Engineer: The target is a DUF1699 domain-containing protein from Methanococcales: MIEVRGKSPKEIIEKLENMDLKGEDEIYINTELSKDLIIYLLENTNINTIYLPPSKYKRTKEKLINALKEIGLTVKPLKVKVGRPSKNREIVAKYMDKKPWEISKITGLNLKTVEYHYYKIRNESRCKNQQ

The starting nanobody, numbered sequentially along its chain, is: QVQLQESGGGLVQAGGSLRLSCTVSGRDENPPITGWFRQAAGKGREFVAAMNWNRGKRYHTDSVKGRFTISKDSAKNTMYLQMNSLKPEDTAVYYCAHFSFRPLLDNKVPFDNWGQGTQVTVSS

Here is the predicted structure of the unmutated complex.
Amino acid sequence: MIEVRGKSPKEIIEKLENMDLKGEDEIYINTELSKDLIIYLLENTNINTIYLPPSKYKRTKEKLINALKEIGLTVKPLKVKVGRPSKNREIVAKYMDKKPWEISKITGLNLKTVEYHYYKIRNESRCKNQQ
Amino acid sequence: QVQLQESGGGLVQAGGSLRLSCTVSGRDENPPITGWFRQAAGKGREFVAAMNWNRGKRYHTDSVKGRFTISKDSAKNTMYLQMNSLKPEDTAVYYCAHFSFRPLLDNKVPFDNWGQGTQVTVSS
Repeated sequence: MIEVRGKSPKEIIEKLENMDLKGEDEIYINTELSKDLIIYLLENTNINTIYLPPSKYKRTKEKLINALKEIGLTVKPLKVKVGRPSKNREIVAKYMDKKPWEISKITGLNLKTVEYHYYKIRNESRCKNQQ
Repeated sequence: QVQLQESGGGLVQAGGSLRLSCTVSGRDENPPITGWFRQAAGKGREFVAAMNWNRGKRYHTDSVKGRFTISKDSAKNTMYLQMNSLKPEDTAVYYCAHFSFRPLLDNKVPFDNWGQGTQVTVSS
């Protein structure tokens, strides 16, 4: 599952346009859904499941959720732990063939968070190779 | 300008199968979606299934999921709808369309880029 965070659905779309989703079929989005965001996901990605914060899910019209289900796009609530998630290291580790600023762009993670994990992982690799 | 030609409709008994074909010429890659709608007598057109030409992503309405399979042959610019386990409720005119999903979010149908339609009749 890929996680994309932003201040608005428009910002989410802008991040998605610069991402390589690698065939991911599930996404977490921290904002409400917009029609533009939904159309982007339907027509430009392999996403078939969208997770929203419970508060955003509750504010999504049931008619829209049902219409999306009829075309194969499922919307579900998901409570994600707030803060610097323990999975940030795992996310950064998937893209160690790229530069930190590229990873930040792809994953939507803050650059300082990416740099922290990137250099920590690289440092661990250097220690293993010296053995 | 996009042009759509359907074929493969007909009369079949319940439990039977049909395969519809739609040849798409001059298609616009934005959006890259072609699929099928159907209209039963006295009703509006409803979405059935569609496929993304660029990604192989398939879309099916719940009532046909598991019974209908959409596929494509990109070399022939042809999209197929394999309809299995047909029910009398599937009786309709089936229209091929090249479209965006945006109207469907408002429970509307696309306004343009339709084929002429092909009749599917499922008898009991």

Analyst: All structures and binding outcomes here are computed predictions, not measurements.

Engineer: The first candidate changes binder Arg55 to Thr, Tyr59 to Lys, Leu104 to Ile and Leu105 to Ile. Arg55 and Tyr59 in CDR2 hydrogen-bond to the target backbone at Asn44 and Leu42. In CDR3, Leu104 grazes target Ala67 and Ile71, while Leu105 rests against Lys35, Ile38, Ile39 and Leu64. Before I order this, does it hurt binding?

Analyst: Yes, predicted binding suffers badly. No reliable pose emerges, so the contacts cannot identify a culprit. The starting design remains the reference.

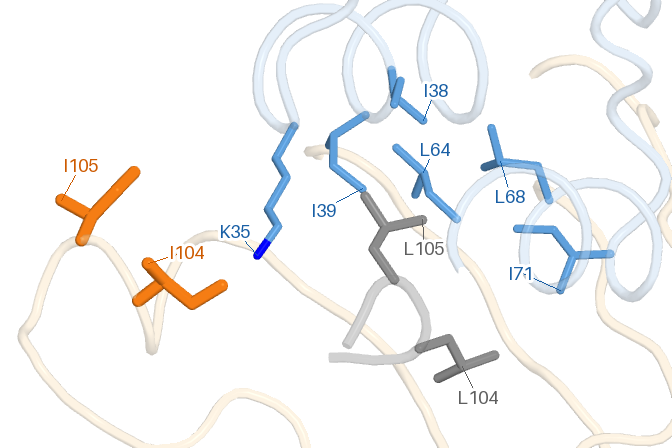
Leu105 to Ile and Leu104 to Ile near target Ile38, Leu64 and Ile71, with old side chains gray, new ones orange and target residues blue. The close-ups each come from a single predicted structure, whose polar contacts are dashed; the description keeps to bonds found in a majority of the models.

Engineer: Take Phe101 to Val and Asp106 to Gly. Phe101 packs against target Leu42 and Ile71, and Asp106 forms a salt bridge with Lys35. Is this a stronger binder than the reference?

Analyst: No, it is predicted to be far weaker, with no dependable placement. Losing both hydrophobic bulk and a charge pair may be responsible.

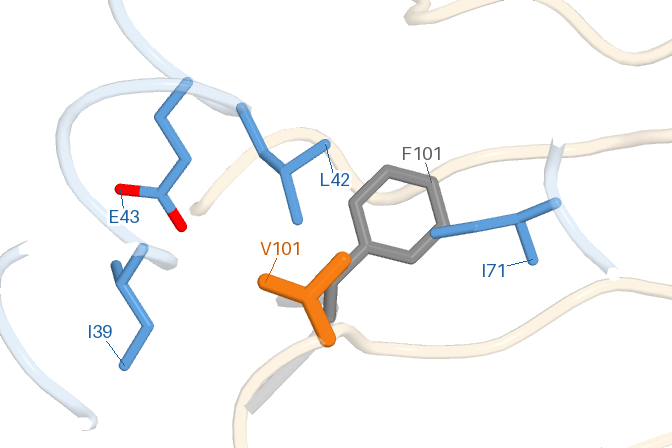
Phe101 to Val beside target Leu42 and Ile71.

Engineer: Ser100 hydrogen-bonds to target Glu43, and Leu105 covers the patch around Ile38. With Ser100 to Gly and Leu105 to Ala, does the nanobody bind less or more avidly?

Analyst: Much less avidly, by prediction, and its position is uncertain. Glycine has no hydroxyl, and alanine is probably too short to cover that patch.

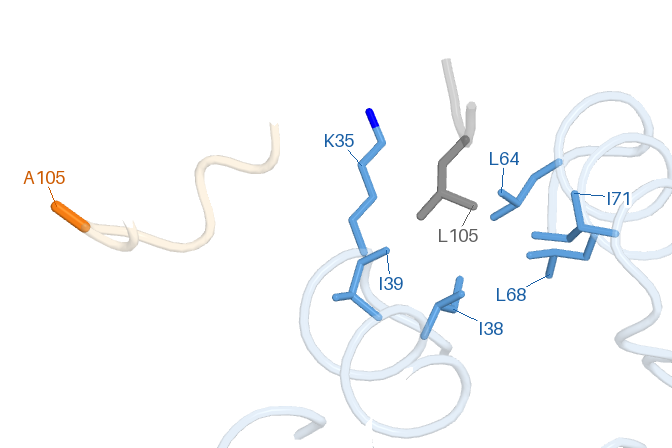
Leu105 to Ala beside target Ile38, Ile39 and Leu64.

Engineer: Lys57 hydrogen-bonds to the target backbone at Leu41, Leu42, Thr45 and Ile47, and Asn107 leans on Lys63. Is the binder improved by Lys57 to Arg and Asn107 to Gly?

Analyst: It appears so in the predictions, and this becomes the reference. Arg57 keeps those bonds and adds packing against target Leu42. Its broad guanidinium group plausibly suits the carbonyls exposed where the helix ends. Gly107 only brushes Lys63, and binder Ser100 and Phe101 lose their bonds to Glu43. Neither mutation can be credited alone.

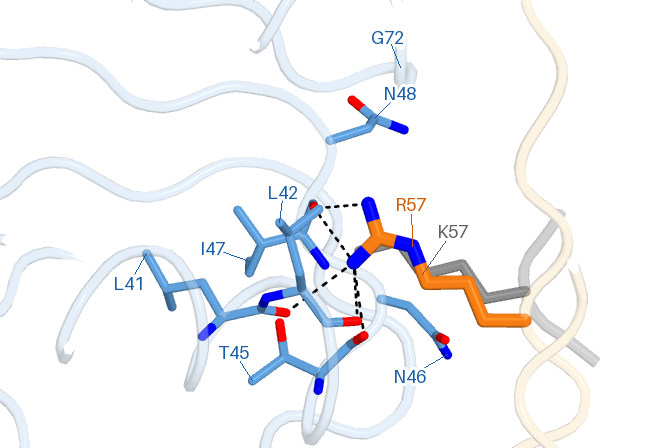
Lys57 to Arg among target Leu41, Leu42, Thr45 and Ile47.

Engineer: Tyr59 both packs against target Leu42 and bonds to its backbone, while Ser100 now just skims Glu43. Do Tyr59 to Arg and Ser100 to Asn weaken or strengthen the association?

Analyst: They greatly weaken the modelled association. Asn100 still skims Glu43, but the pose shifts. Arg59 bonds to the target backbone that Arg57 uses, and Arg57 releases Leu41, so the arginines may be competing.

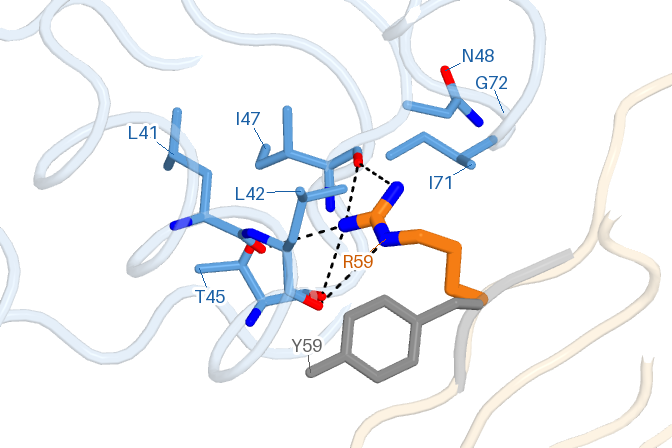
Tyr59 to Arg near target Leu41, Leu42, Thr45 and Ile47.

Engineer: Suppose Ile33 to Leu, Arg57 to Tyr, Tyr59 to Glu and Phe101 to Val were present. Ile33 in CDR1 touches target Glu43, Arg57 holds the helix end, and the other two meet Leu42. Would this be a poorer binder?

Analyst: Yes, far poorer by prediction, with no trustworthy pose. A negative glutamate in place of a positive neighbor's partner ring probably suits those carbonyls badly, though any of the mutations could contribute.

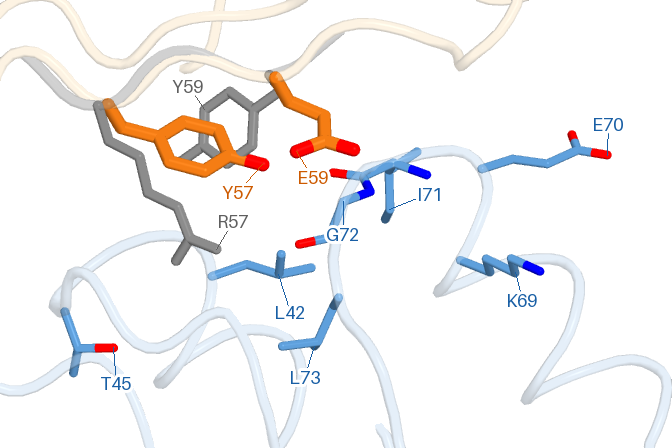
Arg57 to Tyr and Tyr59 to Glu near target Leu42, Thr45 and Ile71.

Engineer: Next are Arg55 to Gln, Arg57 to Phe, Tyr59 to Ile and Gly107 to Asp. The first three bond to the target backbone between Leu41 and Ile47, and Gly107 grazes Lys63. Do they hurt binding?

Analyst: Yes, severely in the prediction, and no convincing complex forms. Phenylalanine and isoleucine side chains cannot donate hydrogen bonds, which may leave that backbone without partners.

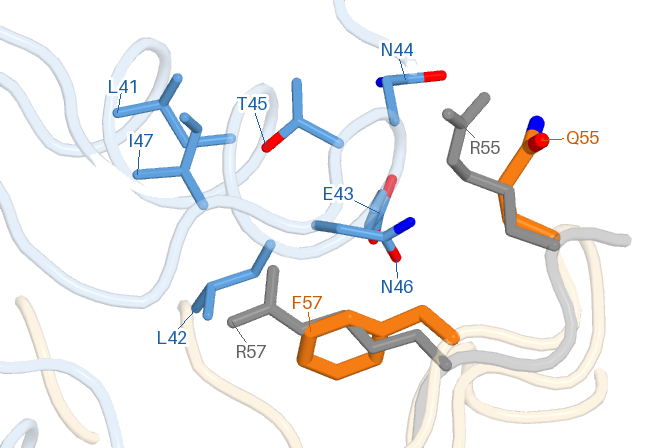
Arg57 to Phe and Arg55 to Gln near target Leu42, Asn44 and Thr45.

Engineer: Phe101 lies on target Leu42 and Ile71, while Asp106 pairs with Lys35 and bonds through backbone to Lys63. Do Phe101 to Ile and Asp106 to Asn make a stronger binder?

Analyst: No, a weaker one is predicted. Ile101 keeps that packing and adds target Ile39 and Glu43, but Asn106 retains only a hydrogen bond to Lys35. Binder Leu105 also leaves Leu64, and Arg57 loses its Leu42 bond. The missing charge may outweigh the extra packing.

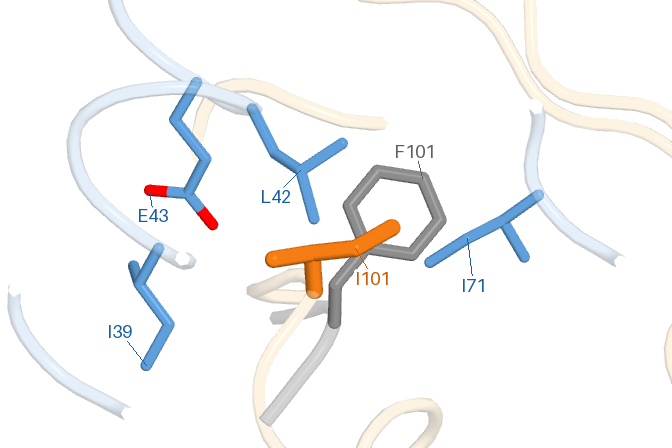
Phe101 to Ile among target Ile39, Leu42, Glu43 and Ile71.

Engineer: Consider Asn30 to Asp, Pro32 to Phe, Arg102 to His and Leu105 to Phe. The first two have little or no target contact, Arg102 pairs with target Asp36, and Leu105 covers the Ile38 patch. Is binding less or more avid?

Analyst: Far less avid, as computed. Asp30 grazes target Ile39, Phe32 makes no lasting contact, and His102 loses the salt bridge. Phe105 reaches Ser34 but leaves Ile39. The pose shifts and CDR2 loses backbone bonds, perhaps because the ring fits poorly or the charge pair is gone.

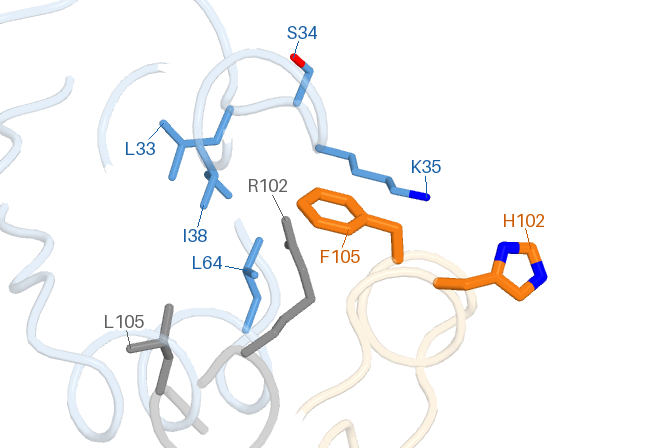
Leu105 to Phe and Arg102 to His near target Ser34, Lys35 and Ile38.

Engineer: Is the binder improved by Pro31 to Lys, Phe101 to Ile, Arg102 to Thr and Leu104 to Thr? Pro31 brushes target Glu43, Phe101 and Leu104 meet Ile71, and Arg102 pairs with Asp36.

Analyst: It appears not; predicted binding worsens sharply, without a settled pose. The threonines remove charge and hydrophobic surface, either of which could matter.

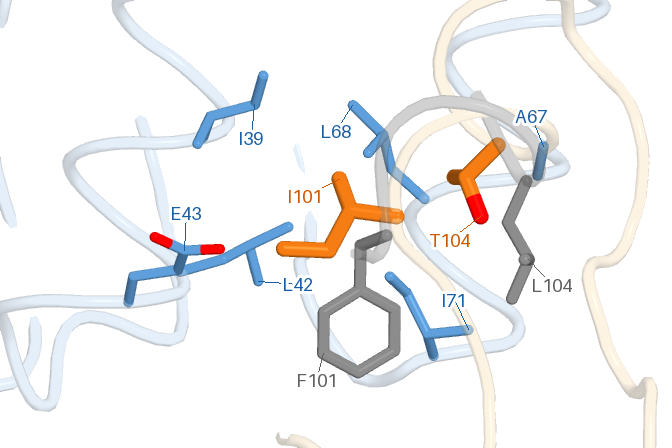
Phe101 to Ile and Leu104 to Thr near target Leu42, Ala67 and Ile71.

Engineer: Take Pro31 to Ala, Arg55 to Asn, Pro103 to Asp and Leu104 to Phe. The prolines scarcely meet the target, Arg55 bonds to its Asn44 backbone, and Leu104 only skims Ala67 and Ile71. Do these weaken or strengthen the association?

Analyst: They strengthen it in the prediction, giving a new reference. Asn55 bonds to the target's Glu43 backbone as binder Asn52 lets go, and Phe104 settles against Ile71. Binder Phe47 gains target Glu70, and Arg57 gains Asn48 while losing its Leu42 packing. Ala31 and Asp103 make no stable contact. The ring may fill space better, though the mutations cannot be separated.

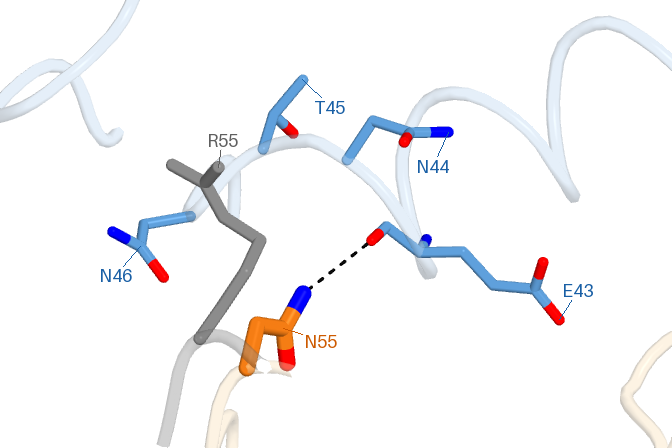
Arg55 to Asn beside target Glu43, Asn44 and Thr45.

Engineer: Suppose we add Asn52 to Gln, Tyr59 to Arg, Phe101 to Asn and Phe104 to Trp. Asn52 grazes target Glu43, and the three rings cover Leu42 and Ile71. Would binding be poorer?

Analyst: Yes, the prediction is much poorer. Gln52 makes only slight contact, while Arg59 bonds to target Ile71, Asn101 to Glu43 and Trp104 to Ala67. However, bonds from binder Phe47, Asn55 and Arg57 disappear. New polar contacts seem not to replace aromatic cover over this hydrophobic surface.

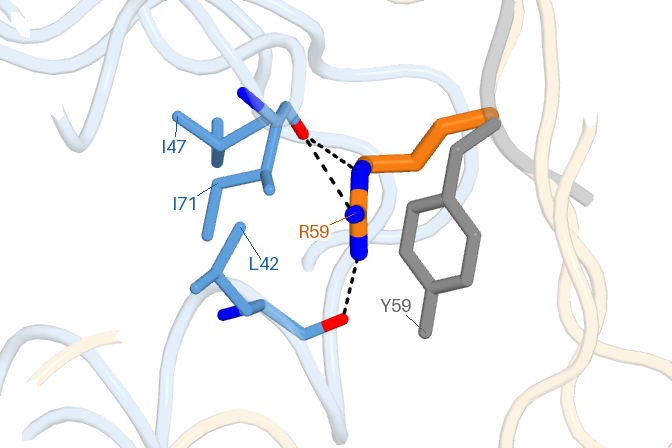
Tyr59 to Arg near target Leu42, Ile47 and Ile71.

Engineer: What about Tyr59 to Asp, Arg102 to Ile, Phe104 to Tyr and Leu105 to Val? These currently engage target Leu42, Asp36, Ile71 and the Ile38 patch, respectively. Do they hurt binding?

Analyst: Yes, predicted binding drops steeply and no credible pose remains. Shortening residues 59 and 105 while removing a salt bridge probably takes away too much support.

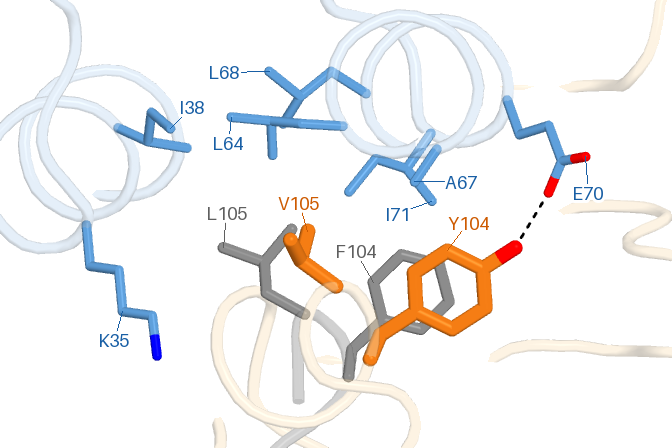
Leu105 to Val and Phe104 to Tyr near target Ile38, Leu64 and Ile71.

Engineer: Now Phe101 to Trp, Pro110 to Ser, Phe111 to Leu and Asp112 to Phe. Phe101 sits on target Leu42 and Ile71, and the rest have no persistent contact. Is this stronger than the reference?

Analyst: Yes, it is predicted stronger and becomes the reference. Trp101 keeps both contacts and adds target Glu43, while Phe104 gains Ala67. The larger ring plausibly fills the space between the helices better. The other three still stay clear of the target, but could influence the loop's shape.

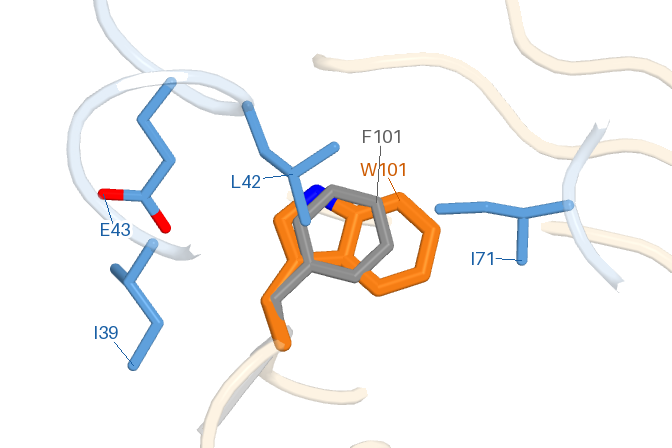
Phe101 to Trp among target Leu42, Glu43 and Ile71.

Engineer: Arg57 holds the target's helix end, Arg102 pairs with Asp36, Phe104 covers Ala67, Glu70 and Ile71, and Asp106 pairs with Lys35. With Arg57 to Tyr, Arg102 to Trp, Phe104 to Tyr and Asp106 to Glu, is binding less or more avid?

Analyst: Less avid, by prediction. Tyr104 gains a hydrogen bond to target Glu70, and Glu106 keeps the salt bridge. But Tyr57 merely lies against Glu43 through Thr45, and Trp102 against Lys35 and Ile39. Packing apparently cannot replace the arginines' polar bonds.

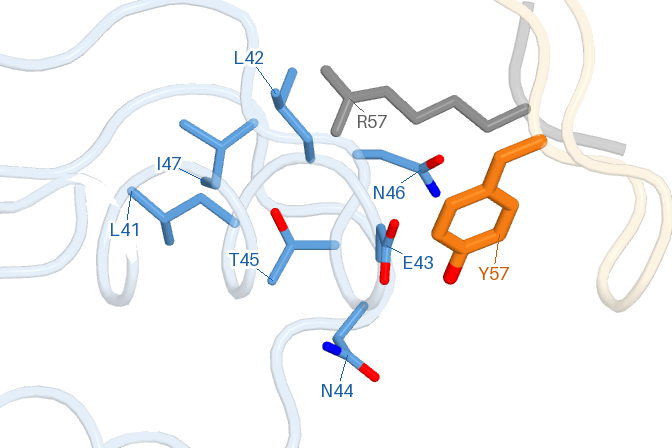
Arg57 to Tyr beside target Glu43, Asn44 and Thr45.

Engineer: At those same positions, with the same starting contacts, is the binder improved by Arg57 to Gln, Arg102 to Ile, Phe104 to Tyr and Asp106 to Glu?

Analyst: It appears not; modelled binding worsens. Tyr104 and Glu106 again engage target Glu70 and Lys35, but Gln57 only touches Asn46, and Ile102 only Ile39. The lost backbone bonds and Asp36 pairing are likely causes, although the shared mutations could contribute.

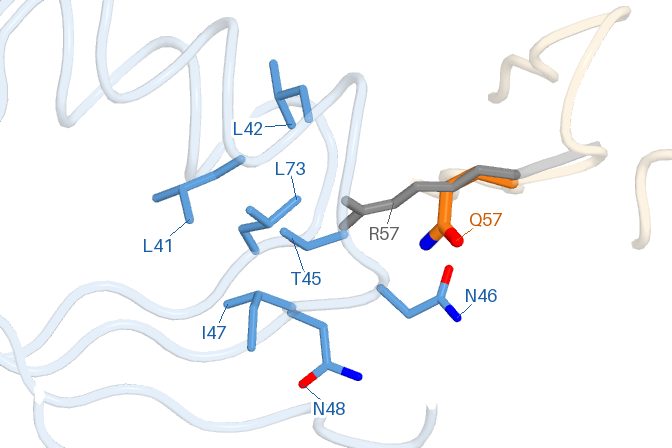
Arg57 to Gln near target Thr45, Asn46 and Ile47.

Engineer: Which design is best overall?

Analyst: The Trp101 candidate, which has a confident modelled interface and is predicted to bind far better than the start: QVQLQESGGGLVQAGGSLRLSCTVSGRDENAPITGWFRQAAGKGREFVAAMNWNNGRRYHTDSVKGRFTISKDSAKNTMYLQMNSLKPEDTAVYYCAHFSWRDFLDGKVSLFNWGQGTQVTVSS

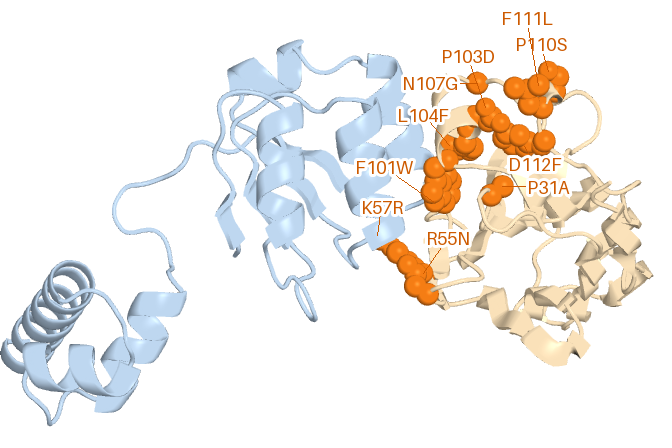
The final complex, with the target pale blue, the binder pale orange and side chains changed from the start as orange spheres.

Engineer: What does this target want from a binder?

Analyst: The predictions favor a positive hydrogen-bond donor at binder position 57, preferably arginine, facing the target backbone from Leu41 to Ile47. They favor aromatic Tyr59, Trp101 and Phe104 over target Leu42, Ala67 and Ile71, supported by framework Phe47, and Leu105 against Ile38, Ile39 and Leu64. Binder Arg102 and Asp106 supply opposite charges for target Asp36 and Lys35.

They disfavor replacing Tyr59 or Leu105, shrinking residue 101, and removing the charge at 57, 102 or 106. Because every candidate combines mutations, these preferences remain inferences.